Biochemist: The target is a proteasome endopeptidase complex from a marine sediment metagenome.

Target sequence: MTTIVVDRRRRIMVSDNQNTLGGIPTPCRKIWRIGEGPNEGTLVGTSGAPVPCFIFMNWYKHHSEHDFTEVMDDNAILGIGYDDGEDFWCVLLTPDNKIMIVDRFFCPEEIPVQYYAVGSGGNIALGAMDAGATAEEAVKIACRRDTYTSAMYRPLQVEEL

Starting binder sequence: NRLYELFLEVYAEVVPENGDPTDEAEEAYEEVIEAEENGDGDDEEIEEALERLAELLMEYLFR

A model of the two together, with the target as the first chain:
Amino acid sequence: MTTIVVDRRRRIMVSDNQNTLGGIPTPCRKIWRIGEGPNEGTLVGTSGAPVPCFIFMNWYKHHSEHDFTEVMDDNAILGIGYDDGEDFWCVLLTPDNKIMIVDRFFCPEEIPVQYYAVGSGGNIALGAMDAGATAEEAVKIACRRDTYTSAMYRPLQVEEL
Amino acid sequence: NRLYELFLEVYAEVVPENGDPTDEAEEAYEEVIEAEENGDGDDEEIEEALERLAELLMEYLFR
């Protein structure tokens, strides 16, 4: 239950701030910053199960995108990529202002666009931005219309590079 | 569960390197360990505790 938008022109990442636990909305941080290591300064938007998200974040703190061979050789990371029950996606906004997508196989791929969106409300948010909405407006529109992103009145998370 | 075993191995390696976790995270970790010692695998409560721990560790690791 997530909507995360990345806008390269403004160098920002915006998300909803909600998780639904047993039908009860609870606050949920979804945008993180890498504080050290080869990817220092990267904004990471996490979508999906929290356990694989933590495993990826810890790995990414210590490894550059050029270390994907180590990802393929690390049995711990490979185990994540084959577990159908623990799906996750991450969107990255790197310090050199690139949008990257990471899926369960930990293989980062650049998306050469000015803005992008992920999560259950991502398609709604992307359509809103195509129509001229700001990143914040796009996330709010997705919150209104996405069955799984229903935190219309909660503060958005906004992070700048 | 193979993914959860991996997660706990990562926990044991990274927490000492990053300083002490919050009291809430330590309590959640102890709940997981106690549930595993009881041998009641596949409990939804264990899965929920692991997910809560992962969320708390995200705050701790990237605070």
């Amino acid at each position: 239950m997530t909507t995360i938008v990345v806008d390269r022109r403004r160098r920002i990442m915006v998300s909803d701030n909600q998780n639904t636990l047993g039908g009860i909305p609870t606050p949920c941080r979804k945008i993180w910053r890498i504080g050290e290591g080869p990817n220092e300064g990267t904004l990471v938007g996490t979508s999906g199960a929290p356990v694989p998200c933590f495993i990826f974040m810890n790995w990414y703190k210590h490894h550059s995108e050029h270390d994907f061979t180590e990802v393929m050789d690390d049995n711990a990371i490979l185990g994540i990529g084959y577990d159908d029950g623990e799906d996750f996606w991450c969107v990255l906004l790197t310090p050199d202002n690139k949008i990257m997508i990471v899926d369960r196989f930990f293989c980062p791929e650049e998306i050469p666009v000015q803005y992008y969106a992920v999560g259950s409300g991502g398609n709604i948010a992307l359509g809103a931005m195509d129509a001229g909405a700001t990143a914040e407006e796009a996330v709010k529109i997705a919150c209104r219309r996405d069955t799984y992103t229903s935190a219309m009145y909660r503060p958005l998370q906004v992070e700048e590079l | 569960n193979r993914l959860y075993e991996l997660f706990l191995e990562v926990y044991a390696e990274v927490v000492p390197e990053n300083g002490d976790p919050t009291d809430e995270a330590e309590e959640a970790y102890e709940e997981v360990i106690e549930a595993e010692e009881n041998g009641d695998g596949d409990d939804e409560e264990i899965e929920e505790a692991l997910e809560r721990l992962a969320e708390l560790l995200m705050e701790y690791l990237f605070r």

Structural biologist: All structures and binding effects discussed here are computed predictions, not experimental findings.

Biochemist: Binder E47, in helix 3, sits near the like charge of target E86. In what direction, if any, would E47R move binding?

Structural biologist: Upward, in the prediction. The arginine packs against target E86 and forms a salt bridge, probably turning repulsion into attraction. This variant becomes the reference, the best design so far, on which further substitutions are made.

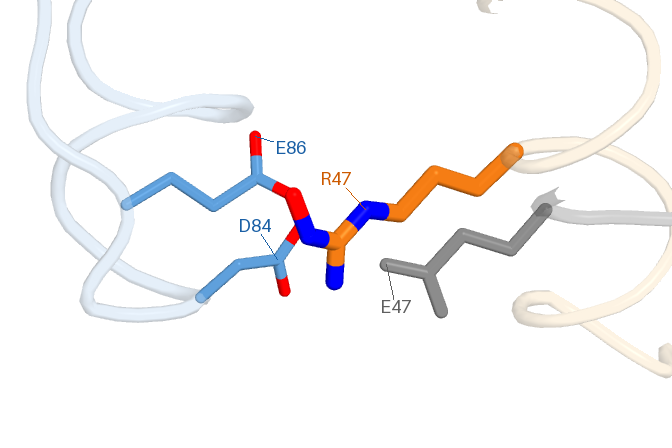
E47R beside target D84 and E86, with the old side chain gray, the new one orange and target residues blue. Each close-up shows one of several predicted models, with close polar atoms joined by dashes; the description keeps to bonds found in a majority of the models.

Biochemist: Binder E13, in helix 1, has no steady target contact. How does E13M change affinity?

Structural biologist: It is predicted to lower it, so the reference stands. Methionine finds no steady partner either, and the contact shifts elsewhere don't explain the loss.

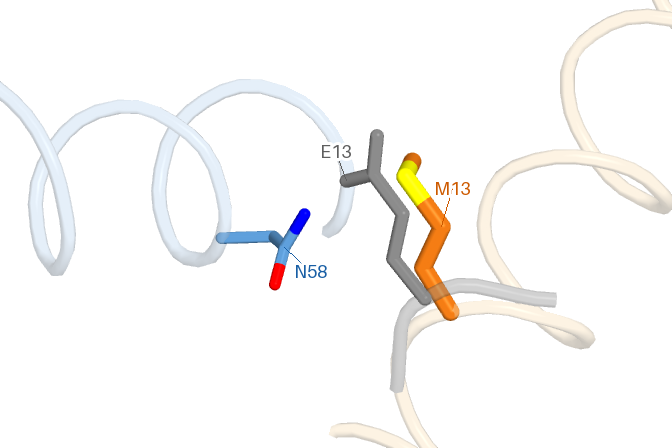
E13M with target N58.

Biochemist: Binder E55, in helix 3, rests against target P50. Would the E55Y variant lose grip?

Structural biologist: No, its predicted grip stays about the same, and the reference is unchanged. Tyrosine packs against target C28 and W32 and hydrogen-bonds to the backbone of target R29. However, binder E59 loses its salt bridge to that arginine, which may cancel the gain.

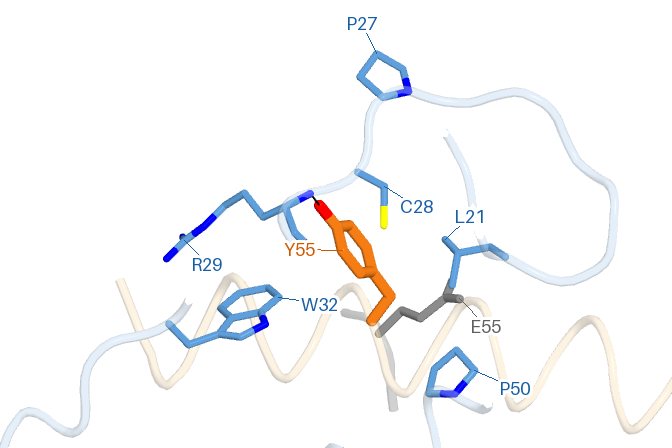
E55Y with target C28, R29, W32 and P50.

Biochemist: Binder F62, in a loop, touches target W32, I34, M57 and K61 and makes a backbone hydrogen bond to target R29. Does F62L damage binding?

Structural biologist: It doesn't; modelled binding is stable. Leucine keeps only target W32 and M57, but binder L61 gains contacts with target M57, N58 and K61, perhaps compensating. The reference keeps F62.

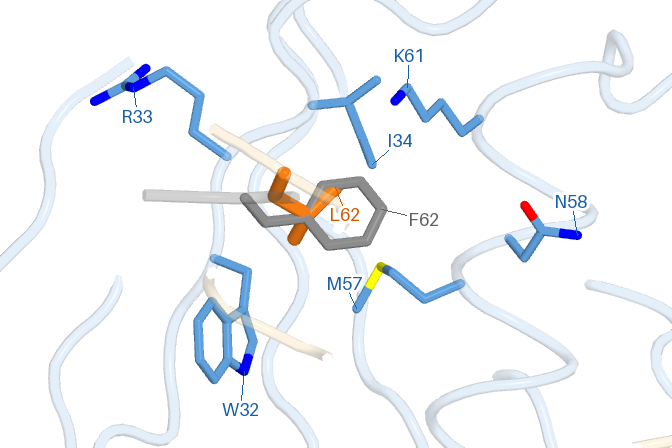
F62L with target W32, I34, M57 and K61.

Biochemist: Binder L57, in helix 3, lies against target F54. Is the L57M variant stronger or weaker than the reference?

Structural biologist: Far stronger, by prediction. Methionine still meets target F54, while binder V14 gains target N58 and binder L61 gains target N58 and K61. Its flexible, unbranched chain may let both helices settle around the aromatic ring. L57M joins E47R in the reference.

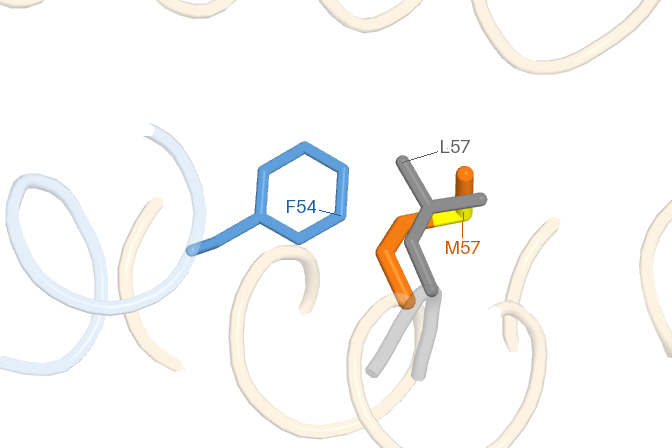
L57M with target F54.

Biochemist: Binder E9, in helix 1, lacks a steady target partner. Which way, if any, would E9K move binding?

Structural biologist: Predicted binding stays put, as does the reference. Lysine also makes no lasting contact, which may explain why reversing the charge matters little.

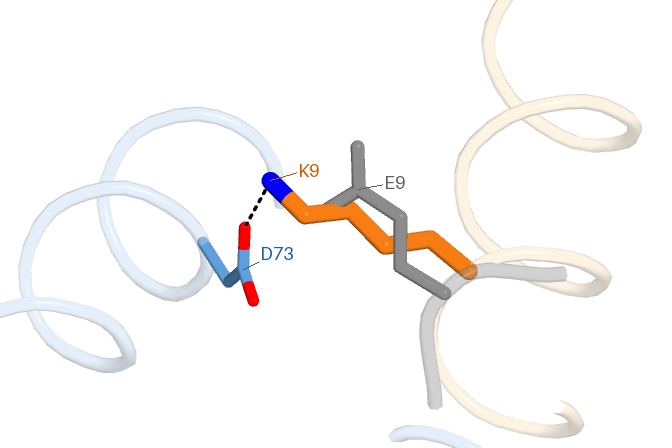
E9K with target D73.

Biochemist: In binder helix 1, L3 touches target V51 and Y4 grazes target E86. In helix 3, R47 pairs with target E86 and E55 touches target P50. How does L3E+Y4M+R47L+E55P change affinity?

Structural biologist: It lowers the computed affinity, so none is kept. Binder E3 touches target V51 and I80 and hydrogen-bonds to target Y82, and binder P55 retains target P50, but binder M4 and L47 make no steady contact. The lost salt bridge, a charge beside hydrophobic residues and a proline within a helix could each contribute.

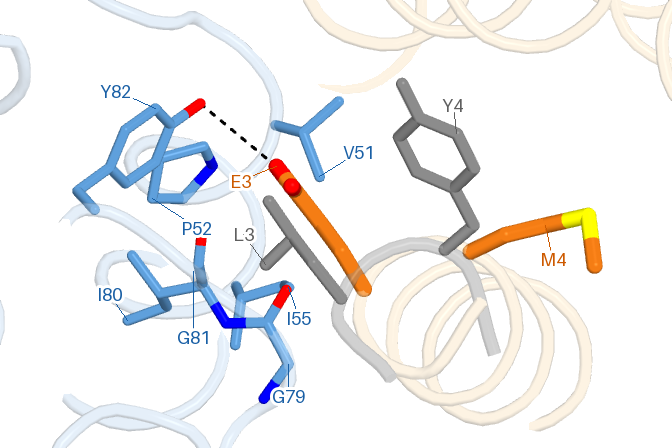
L3E+Y4M with target V51, I80 and Y82.

Biochemist: Binder Y11 and E13 in helix 1 and A25 in helix 2 have no steady target contacts, while L61 in helix 3 touches target F54, N58 and K61. Would Y11L+E13Q+A25L+L61H lose grip?

Structural biologist: Yes, its grip is expected to loosen, so the reference holds. Binder L11 reaches target F54, while binder Q13 and L25 remain unengaged. Binder H61 keeps target F54 and hydrogen-bonds to target K61, but loses target N58. A polar ring may fit worse than leucine, though that substitution isn't isolated.

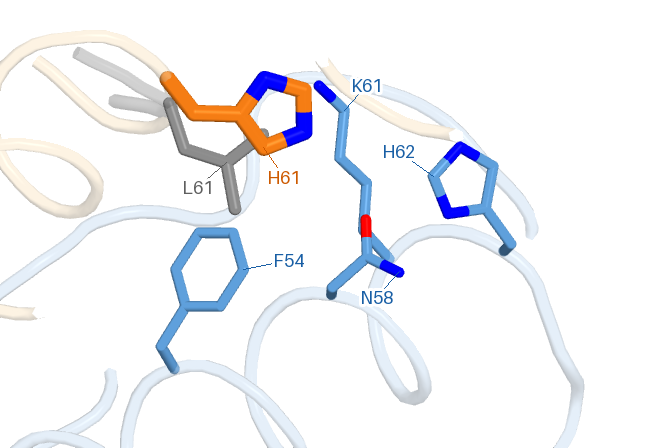
L61H with target F54, N58, K61 and H62.

Biochemist: Binder N18, in helix 1, just brushes target K61. Assess whether N18R damages binding.

Structural biologist: It does; predicted binding suffers badly, and the reference keeps N18. Arginine puts a positive charge near target K61, and the contacts that binder V14 and L61 gained with L57M disappear. Repulsion probably pushes this edge of the interface open.

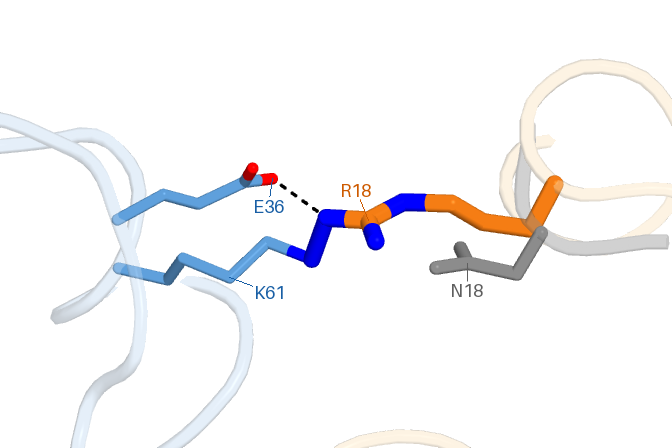
N18R with target E36 and K61.

Biochemist: Binder F7, in helix 1, nestles against target V51, F54 and I55. Is the F7Y variant stronger or weaker than the reference?

Structural biologist: Far weaker in the model, so it is dropped. Tyrosine keeps target V51 and F54 but loses I55. This hydrophobic patch probably accommodates the added hydroxyl poorly, since burying a polar group without a partner is costly.

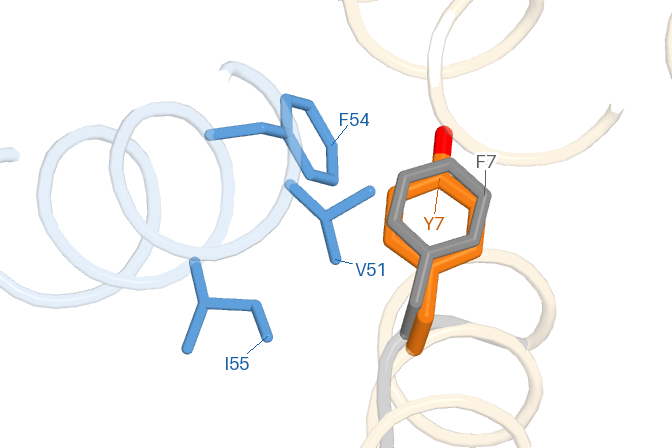
F7Y with target V51, F54 and I55.

Biochemist: Binder A54, in helix 3, sits against target P50 and V51. In what direction, if any, would A54R move binding?

Structural biologist: Sharply downward, by prediction, so alanine stays. The variant has no reliable modelled placement, leaving no contacts to interpret. A long, charged side chain probably cannot fit where the methyl group sits.

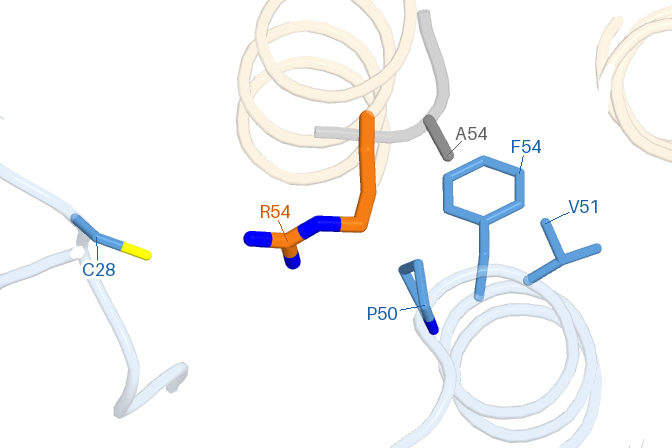
A54R with target C28, P50, V51 and F54.

Biochemist: Binder A25, in helix 2, makes no steady target contact. How does A25L alone change affinity?

Structural biologist: It leaves predicted affinity about unchanged and isn't kept. Leucine doesn't engage the target either, and the result suggests that the earlier loss involving A25L came from the accompanying substitutions.

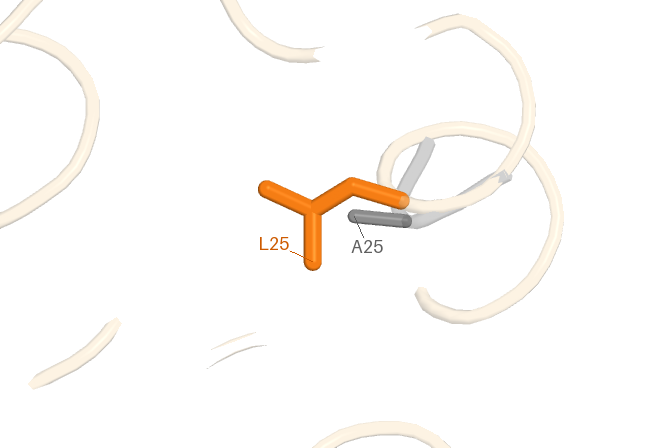
A25L, with no target residue close enough to be drawn.

Biochemist: Binder L6, in helix 1, touches target I55. In helix 3, L50 grazes target V51, and E51 and E55 touch target P50, with E51 also near target E86. Would L6I+L50F+E51D+E55Y lose grip?

Structural biologist: No, its predicted grip tightens, and all four enter the reference. Binder I6, F50 and D51 keep those packing partners, but the shorter aspartate no longer sits near the like charge of target E86. Binder Y55 lies against target C28, R29 and W32 and hydrogen-bonds to the R29 backbone. Binder M58 gains target P50 and C53, although binder E59 loses its salt bridge.

Less repulsion and broader packing may both help. No single substitution earns the credit, and E55Y alone was neutral on an earlier reference.

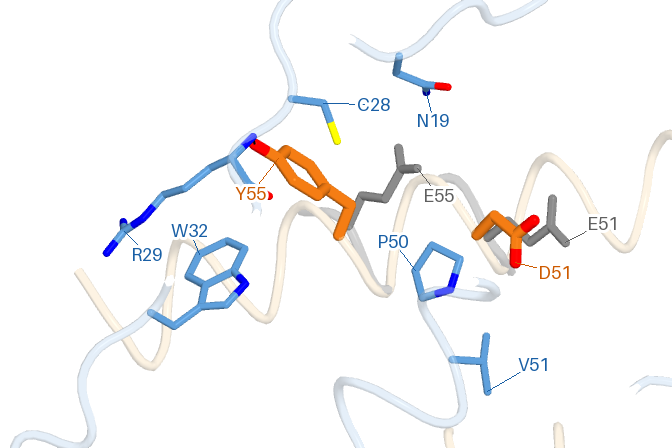
E51D+E55Y with target C28, R29, W32 and P50.

Biochemist: Binder R52, in helix 3, has no lasting target contact. Does R52Y damage binding?

Structural biologist: It doesn't; computed binding holds steady. Tyrosine reaches target P25, and binder E48 and Y55 pick up target G22 and I24, respectively. These peripheral contacts seem to add little, and the reference keeps R52.

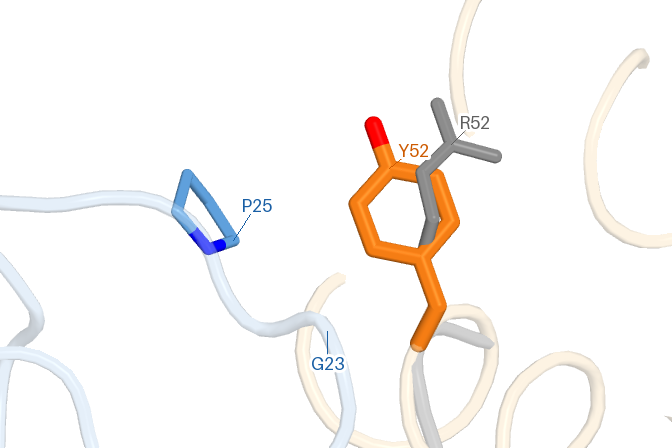
R52Y with target G23 and P25.

Biochemist: Binder D51, in helix 3, rests on target P50. Is the D51N variant stronger or weaker than the reference?

Structural biologist: Neither; it is predicted to be about on par, so D51 stays. Asparagine keeps target P50 and adds a hydrogen bond to the backbone of target V51. A negative charge appears unnecessary here.

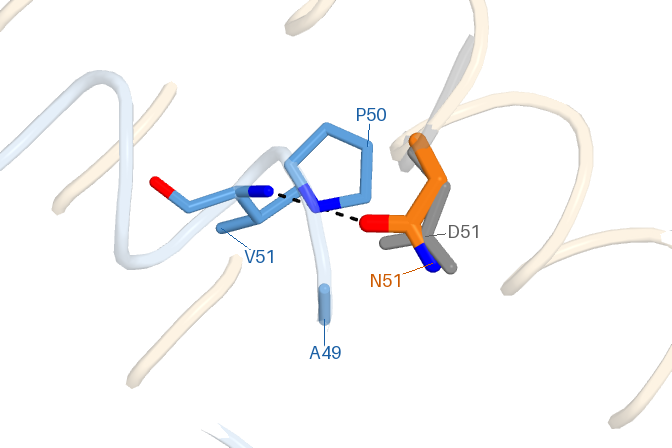
D51N with target A49, P50 and V51.

Biochemist: Binder M58, in helix 3, touches target W32, P50, C53, F54 and M57. Which way, if any, would M58L move binding?

Structural biologist: Neither way in the model, so the reference stands. Leucine loses target P50 and C53 but keeps W32, F54 and M57, which may be enough hydrophobic coverage.

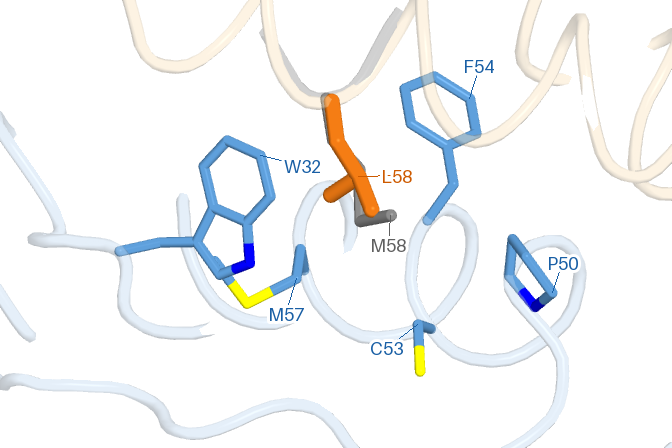
M58L with target W32, P50, C53, F54 and M57.

Biochemist: In binder helix 1, R2 forms a salt bridge with target D73 and Y4 touches target V51. Binder A54 meets target P50 and V51, and binder M58 covers the patch just described. How does R2N+Y4F+A54M+M58Q change affinity?

Structural biologist: It is predicted to lower it greatly, and none is kept. Binder N2 and F4 lack steady contacts, binder M54 additionally reaches target F54, and binder Q58 keeps only target W32 and M57. The binder shifts, its V10 leaving target F54 and N58. Crowding at binder position 54, polarity at 58 and the lost salt bridge are plausible causes that can't be separated.

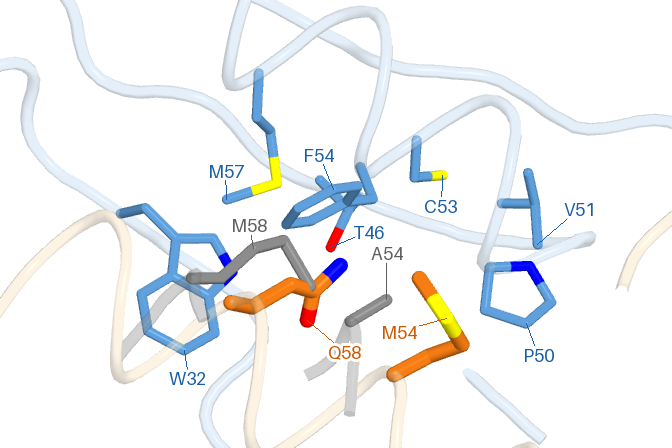
A54M+M58Q with target W32, P50, V51, F54 and M57.

Biochemist: Which design is best overall?

Structural biologist: The one carrying L6I+E47R+L50F+E51D+E55Y+L57M. It is predicted to bind far better than the start, with a confidently modelled interface.

Final sequence: NRLYEIFLEVYAEVVPENGDPTDEAEEAYEEVIEAEENGDGDDEEIREAFDRLAYLMMEYLFR

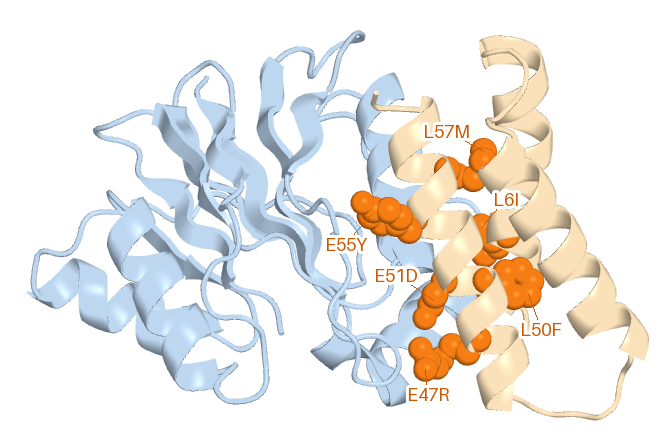
The final complex, with the target pale blue, the binder pale orange and side chains that differ from the start as orange spheres.

Biochemist: What does this target want from a binder?

Structural biologist: The predictions favor hydrophobic coverage of target W32, P50, V51, F54, I55 and M57. The binder supplies it through L3, I6, F7 and V10 in helix 1, A54, Y55, M57, M58 and L61 in helix 3, and F62 just beyond.

On the binder, they favor phenylalanine over tyrosine at 7, a small residue at 54, methionine at 57, and arginine at 47 facing target E86. Y55 and D51 are favored as part of a group with I6 and F50. Leucine is tolerated at 58 or 62, and asparagine at 51.

They argue against a positive charge at binder position 18 near target K61, bulk at binder position 54, and probably polar groups within the hydrophobic patch. Extra contacts at the rim don't by themselves improve predicted binding.